Engineer: How can an antibody grip a surface that mixes acidic and basic side chains with exposed backbone and hydrophobic patches? The target is a carrier domain-containing protein from unclassified Gammaproteobacteria.

Target sequence: MKIEELINLVNATLPEEITISAETDLVDDLGFDSLKYIDLVVMLENEYGIIIAEEKLSKIRTIKHLHEACLELA

Starting antibody Fv: VH: QVQLVESGGGVVQPGRSLRLSCASSGFTIGDRGMHWVRQPPGKGLEWVAFITKDSRNKYYSDSVKGRFTISRDNSKNTVYLQMNSLRAEDTALYYCARYDFDSETGDEETYWGQGTLVTVSS VL: EIVLTQSPSSLSASVQDRVTITCRASQVIFSNLAWFQQKPGKAPKLLIYAADDLQSGVPSRFRGSGSGTDFTLTISSLQPEDFATYYCQQDLGADKTFGGGTKVDIK

Co-folded model of the target and the binder:
Amino acid sequence: MKIEELINLVNATLPEEITISAETDLVDDLGFDSLKYIDLVVMLENEYGIIIAEEKLSKIRTIKHLHEACLELA
Amino acid sequence: QVQLVESGGGVVQPGRSLRLSCASSGFTIGDRGMHWVRQPPGKGLEWVAFITKDSRNKYYSDSVKGRFTISRDNSKNTVYLQMNSLRAEDTALYYCARYDFDSETGDEETYWGQGTLVTVSS
Amino acid sequence: EIVLTQSPSSLSASVQDRVTITCRASQVIFSNLAWFQQKPGKAPKLLIYAADDLQSGVPSRFRGSGSGTDFTLTISSLQPEDFATYYCQQDLGADKTFGGGTKVDIK
Repeated sequence: MKIEELINLVNATLPEEITISAETDLVDDLGFDSLKYIDLVVMLENEYGIIIAEEKLSKIRTIKHLHEACLELA
Repeated sequence: QVQLVESGGGVVQPGRSLRLSCASSGFTIGDRGMHWVRQPPGKGLEWVAFITKDSRNKYYSDSVKGRFTISRDNSKNTVYLQMNSLRAEDTALYYCARYDFDSETGDEETYWGQGTLVTVSS
Repeated sequence: EIVLTQSPSSLSASVQDRVTITCRASQVIFSNLAWFQQKPGKAPKLLIYAADDLQSGVPSRFRGSGSGTDFTLTISSLQPEDFATYYCQQDLGADKTFGGGTKVDIK
């Protein structure tokens, strides 16, 4: 998964399209609440077969963190 | 070195309004989303509200939706809580809070003010 | 809204006792749980984040564990300064809801 694909996926969850970069914070910039965060994790699994380990999810704040976690398969 | 100071609390009658302020020092408030958390006397902590860095998104607990409005003025390093239609159950010590995350280490920190007391009574 | 249920609401213990406090989330929050300590007249203090990561300066007798919906805070040997109220908080997003708290009193 390329970072641009991840950015598009995240933008699809927002009420309006906004500029997202690798440094964008899911909560402080984008305002993810707990339900939206869960929906994103579920979508990654359903659409891309990506399962992020629970211990890594607690360390994800930015798009870059999320993308790096998506690349760590196995 | 981040310091948060709440103000604007007081005693008011039900149905009235108050505006709380949270002044920040020790660098830039605009670097984080900001929260309000309250604690009724002798009771537990209750998350109240959140605002993103640029004020695009605001969230409220169900207990305050439609009555409270969070806002910020980043040029003044200040966050506000406008509390309308106050009720006795809104009586609490109100904290503003900031949750910091170090993207390199994954370490977390939280910063809280001392709180400002709001008492709603007849 | 995610509800956190803490158990017990209060307990009495002696110095050097092992204390265990539990927190259950109404839905899966992965490992996005924090534990706070609060003493009377003070703001809460972060002890543990990410379920089991100890905050800098917090004594190693504090340990967090769990994931998913069931989480535990353990104090392996209670000290006089540990008599306080403890709160869990879910940290999955902006809506950082708290558990009801556990008051730890001296026996």

Analyst: It has to offset the cost of stripping water from polar groups while fitting the nonpolar ones. Every structure here, and every verdict on whether a substitution helps, hurts or leaves binding alone, is computed rather than measured. Numbering is sequential along each chain. Antibody residues are marked heavy or light, and the rest belong to the target. The template is the best design so far.

Engineer: What does heavy Gly33His do in CDR-H1?

Analyst: This mutant is a far poorer predicted binder. The glycine backbone hydrogen-bonds to target Asp28, whereas with histidine the antibody cannot be placed reliably. There may be too little room for a ring.

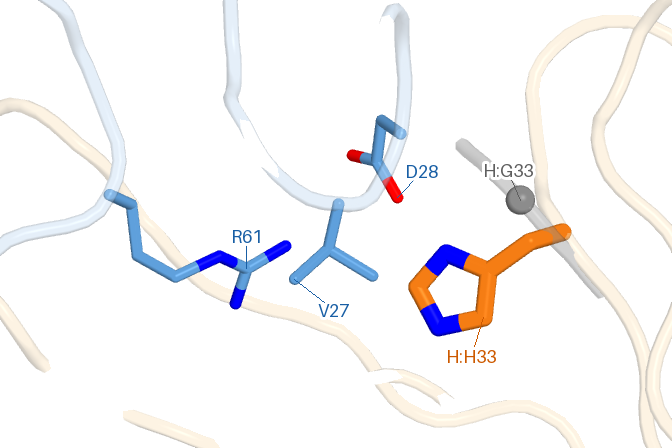
Heavy Gly33His, with the old side chain in gray, the new one in orange, and target Val27, Asp28 and Arg61 in blue. In every panel, a dashed line is a polar contact in that particular model; the text goes by what most predictions agree on, which may be fewer bonds.

Engineer: And light Asp53Phe, in CDR-L2?

Analyst: It gives a better predicted binder and becomes the template. A salt bridge with target Lys59 gives way to packing against the same lysine, while light Gly68 loses its backbone hydrogen bond to Glu54. Lysine's long hydrocarbon stem plausibly offers a ring more than its charged tip offers an aspartate.

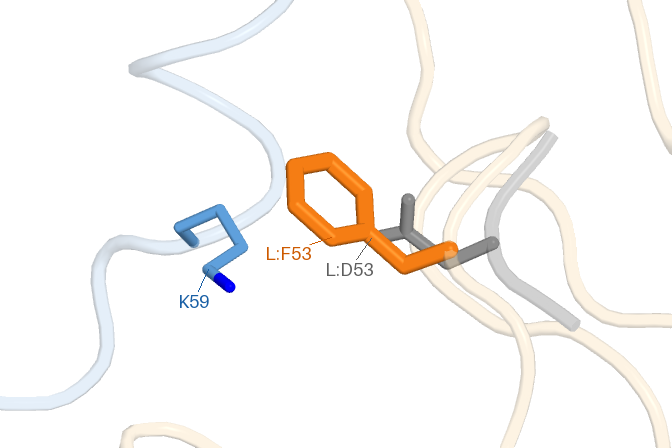
Light Asp53Phe with target Lys59.

Engineer: What about heavy Lys53Tyr, in CDR-H2?

Analyst: That is a much poorer predicted binder. The lysine rests against target Asp28 and Asp29, with a backbone-to-backbone hydrogen bond to the former and a salt bridge to the latter. Tyrosine keeps only the packing against Asp29. The antibody shifts, and heavy Gly33 and heavy Thr52 lose their hold on Asp28, suggesting that the positive charge helps anchor this region.

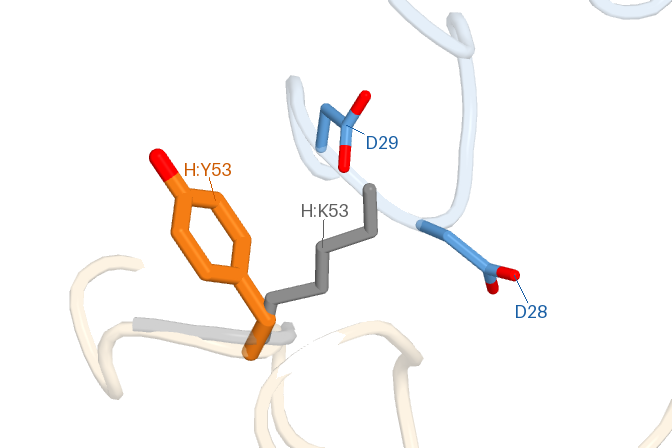
Heavy Lys53Tyr with target Asp28 and Asp29.

Engineer: How does light Phe30Arg fare in CDR-L1?

Analyst: It makes a far poorer predicted binder. Phenylalanine lies against target Val41, Glu54 and Leu57. Arginine keeps Leu57 and forms a salt bridge with Glu45. Elsewhere, heavy Arg32 pairs with Asp28, and light Asn32 leaves Ser58. The new ion pairs apparently cannot replace nonpolar packing.

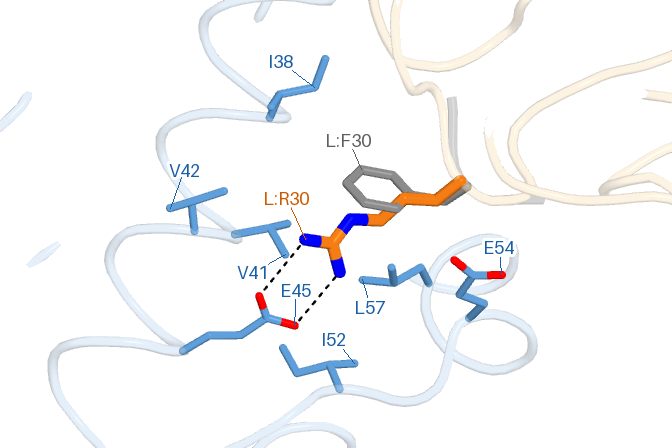
Light Phe30Arg with target residues including Val41, Glu45, Glu54 and Leu57.

Engineer: What happens with heavy Asn57Asp, in CDR-H2?

Analyst: The result is a much poorer predicted binder. Asparagine sits against target Gly31, but aspartate finds no lasting partner and the antibody moves. A negative charge is probably unwelcome near a stretch carrying Asp28, Asp29 and Asp33.

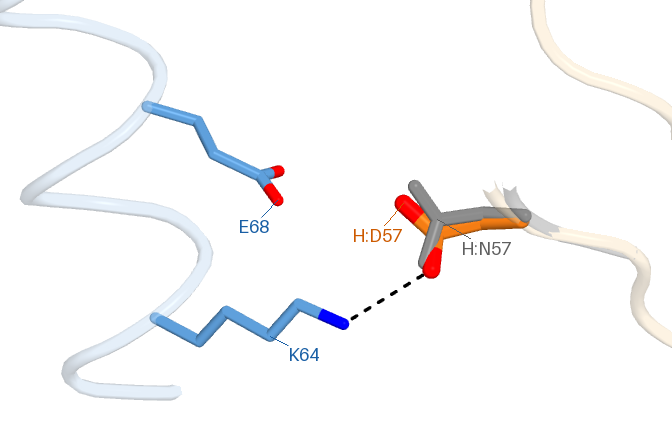
Heavy Asn57Asp with target Lys64 and Glu68, the old binder overlaid on the new pose.

Engineer: And light Asn32Asp, in CDR-L1?

Analyst: It is a far poorer predicted binder. Asparagine touches target Ser58, while the mutant has no trustworthy binding arrangement. The side chains are similar in size, so charge or the lost hydrogen-bond donor may be responsible.

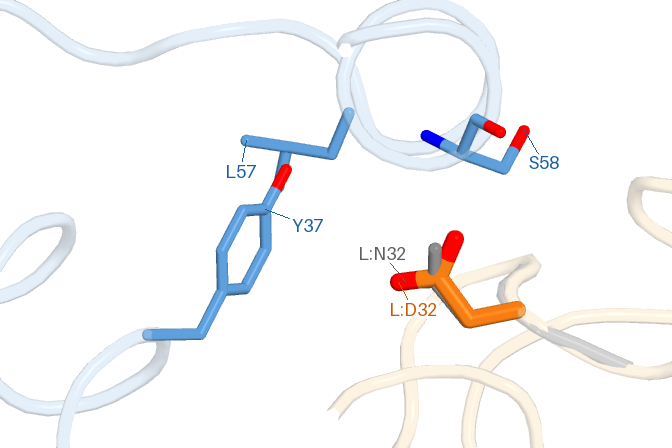
Light Asn32Asp with target Tyr37, Leu57 and Ser58, the mutant overlaid on the template's pose.

Engineer: What comes of heavy Phe50Trp, in CDR-H2?

Analyst: A much poorer predicted binder. Tryptophan preserves phenylalanine's contact with target Val27 and also reaches Gly31, so the contacts do not explain the drop. The larger ring may simply fit less comfortably.

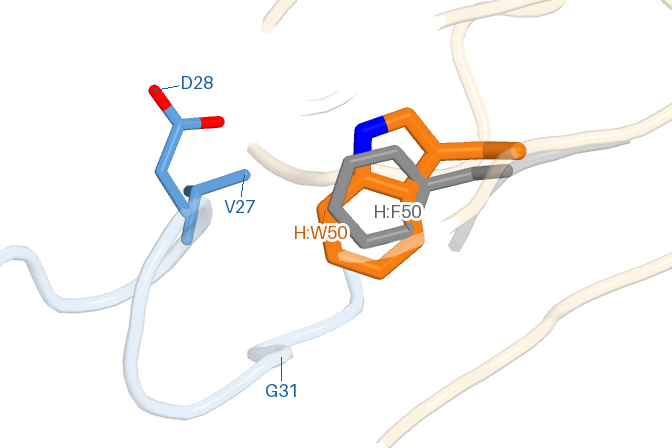
Heavy Phe50Trp with target Val27, Asp28 and Gly31.

Engineer: How about heavy Lys53His, in the same loop?

Analyst: This is a far poorer predicted binder. Lysine's grip on target Asp28 and Asp29 gives way to an uncertain placement. Histidine is mostly uncharged at neutral pH, so, like the tyrosine result, this suggests a need for a flexible, positive side chain.

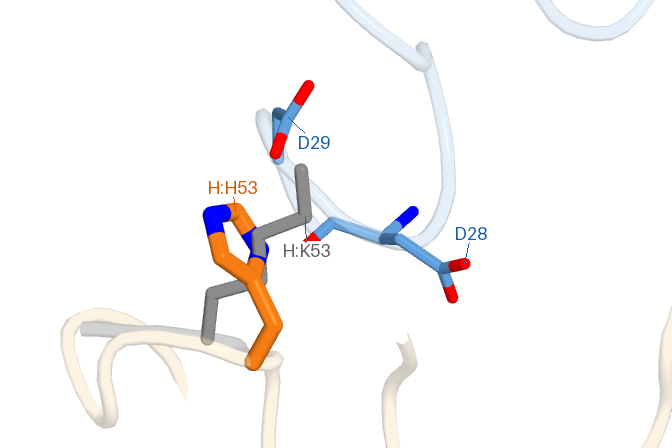
Heavy Lys53His with target Asp28 and Asp29.

Engineer: And heavy Asn57Val, also in CDR-H2?

Analyst: The mutant is a better predicted binder, so the substitution joins light Asp53Phe in the template. Valine meets target Gly31 just as asparagine does, and neighbouring heavy Arg56 gains a hydrogen bond to the Leu30 backbone. A compact nonpolar group may settle here more easily than an amide, and much more easily than a carboxylate.

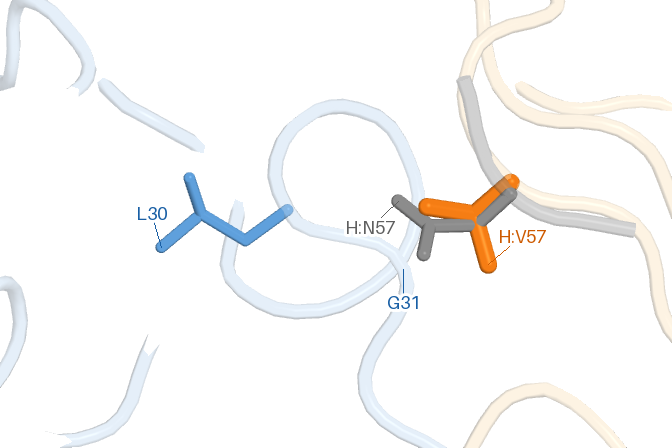
Heavy Asn57Val with target Leu30 and Gly31.

Engineer: What does heavy Glu108Leu do in CDR-H3?

Analyst: It yields a much poorer predicted binder. Glutamate forms a salt bridge with target Arg61, whereas leucine meets Ile38 in a different binding orientation. A polar or acidic group here may help orient the antibody.

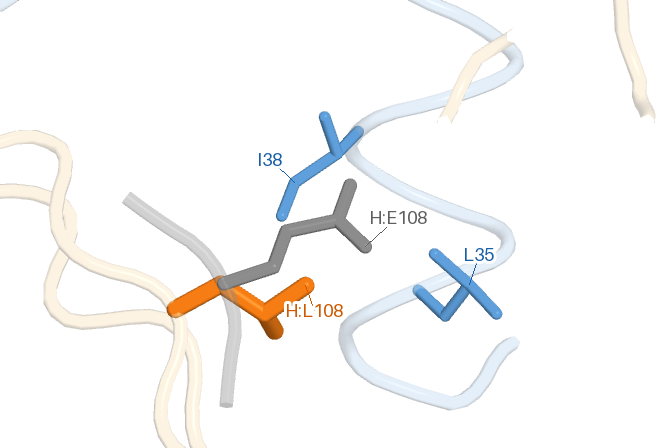
Heavy Glu108Leu with target Leu35 and Ile38, the old binder overlaid on the new pose.

Engineer: What about light Ala94Met, in CDR-L3?

Analyst: That mutant is a far poorer predicted binder. Alanine's backbone hydrogen-bonds to the backbone of target Phe32. With methionine, that bond goes to Thr13, and the residue presses against Gly31 and Phe32. Heavy Tyr59 loses its packing and hydrogen bond at Gly31, and heavy Arg56 its bond to Leu30. The longer side chain seems to displace the heavy chain from this target loop.

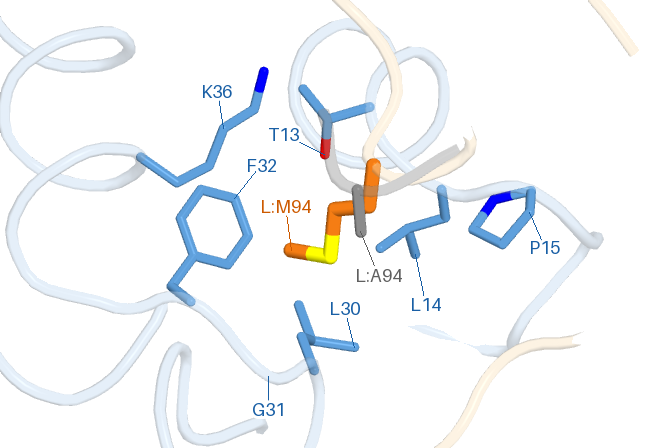
Light Ala94Met with target residues including Thr13, Leu30, Gly31 and Phe32, the old binder overlaid on the new pose.

Engineer: How does heavy Thr52Ile fare in CDR-H2?

Analyst: It is a poorer predicted binder. Threonine touches target Asp28, and isoleucine extends that contact to Asp29 and Leu30. Light Phe30 also gains Tyr37. However, heavy Arg56 loses Ile18 and its bond to Leu30, and heavy Glu108 loses its salt bridge. The added packing may disturb more than it contributes.

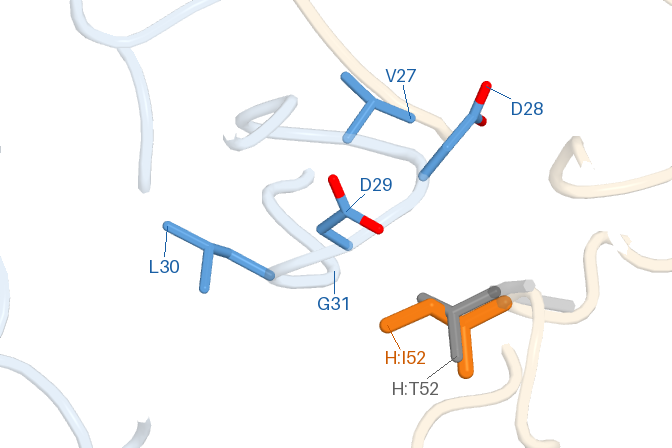
Heavy Thr52Ile with target Val27 through Gly31.

Engineer: And light Phe30Ile, in CDR-L1?

Analyst: It is a comparable predicted binder, and the template stays. In this template, phenylalanine contacts target Glu54 and Leu57. Isoleucine keeps both and adds Tyr37 and Ile38. Taken with the arginine result, this suggests that hydrophobic character matters more than aromaticity.

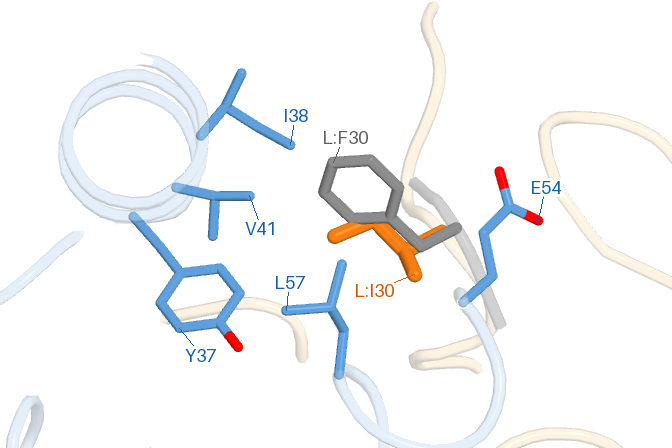
Light Phe30Ile with target Tyr37, Ile38, Val41, Glu54 and Leu57.

Engineer: What happens with light Leu92Ser, in CDR-L3?

Analyst: The mutant is about as good a predicted binder, and is not carried forward. Leucine covers target Ser34, Tyr37 and Ile38, while serine reaches only Ser34. Light Phe30 picks up Tyr37 and Val41, which may compensate.

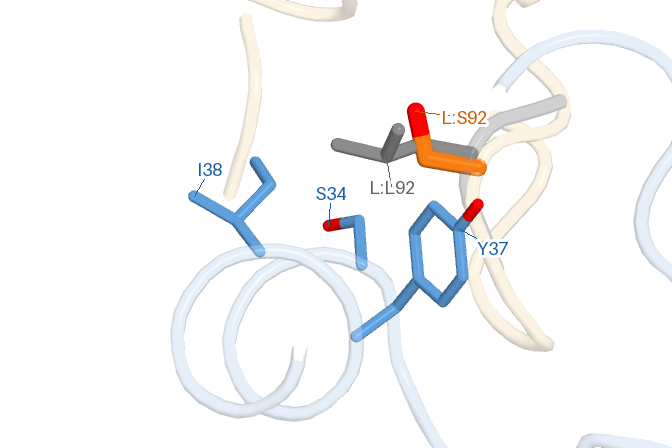
Light Leu92Ser with target Ser34, Tyr37 and Ile38.

Engineer: How about heavy Arg32Tyr, in CDR-H1?

Analyst: It makes a similar predicted binder, leaving the template unchanged. Arginine only grazes target Asp25 and Asp28, and tyrosine just brushes Asp28. Heavy Phe101 gains contact with Lys59 and light Phe30 with Tyr37, while light Asp95 comes near the like-charged Asp33. Heavy Glu108 loses its salt bridge to Arg61, so that bridge alone may not explain the effect of heavy Glu108Leu.

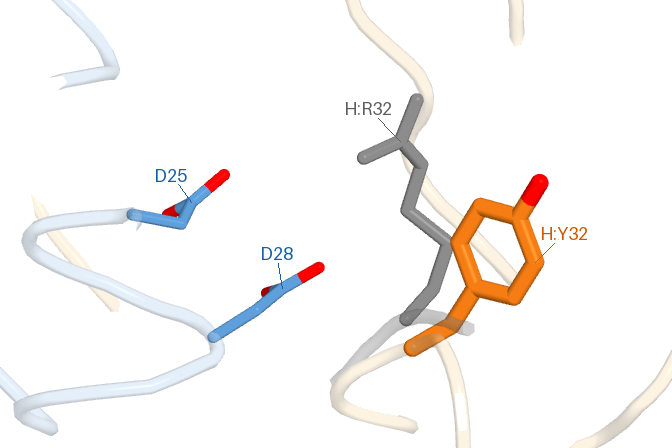
Heavy Arg32Tyr with target Asp25 and Asp28.

Engineer: Which design comes out best overall?

Analyst: The one carrying light Asp53Phe and heavy Asn57Val. It is a far better predicted binder than the starting antibody, and its interface is modelled with confidence.

Final sequence: VH: QVQLVESGGGVVQPGRSLRLSCASSGFTIGDRGMHWVRQPPGKGLEWVAFITKDSRVKYYSDSVKGRFTISRDNSKNTVYLQMNSLRAEDTALYYCARYDFDSETGDEETYWGQGTLVTVSS VL: EIVLTQSPSSLSASVQDRVTITCRASQVIFSNLAWFQQKPGKAPKLLIYAADFLQSGVPSRFRGSGSGTDFTLTISSLQPEDFATYYCQQDLGADKTFGGGTKVDIK

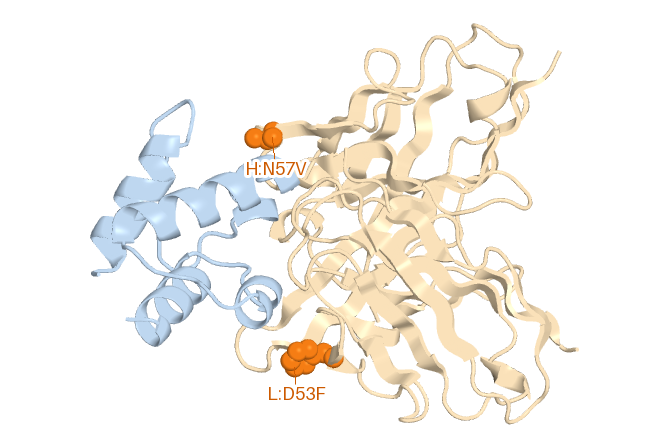
The whole final complex, with the target in pale blue, the binder in pale orange and the side chains that differ from the start as orange spheres.

Engineer: So what does this target want from a binder?

Analyst: The predictions favor a close fit along target Val27 to Ser34. That means tiny heavy Gly33 at Asp28, positive heavy Lys53 at Asp29, compact nonpolar heavy Val57 at Gly31 and small light Ala94 at Phe32. Heavy Arg56, heavy Tyr59 and light Asp95 add hydrogen bonds to the target's backbone.

Beyond that stretch, they favor hydrophobic light Phe30 or light Ile30 against Leu57, light Phe53 against Lys59, neutral light Asn32 at Ser58 and acidic heavy Glu108 near Arg61. Light Leu92 and heavy Arg32 appear more tolerant of change.

They argue against aspartate in place of heavy Val57 or light Asn32, arginine at light Phe30, leucine at heavy Glu108 and rings at heavy Lys53. They also disfavor extra bulk at heavy Gly33, heavy Phe50, heavy Thr52 and light Ala94, even where it adds contacts.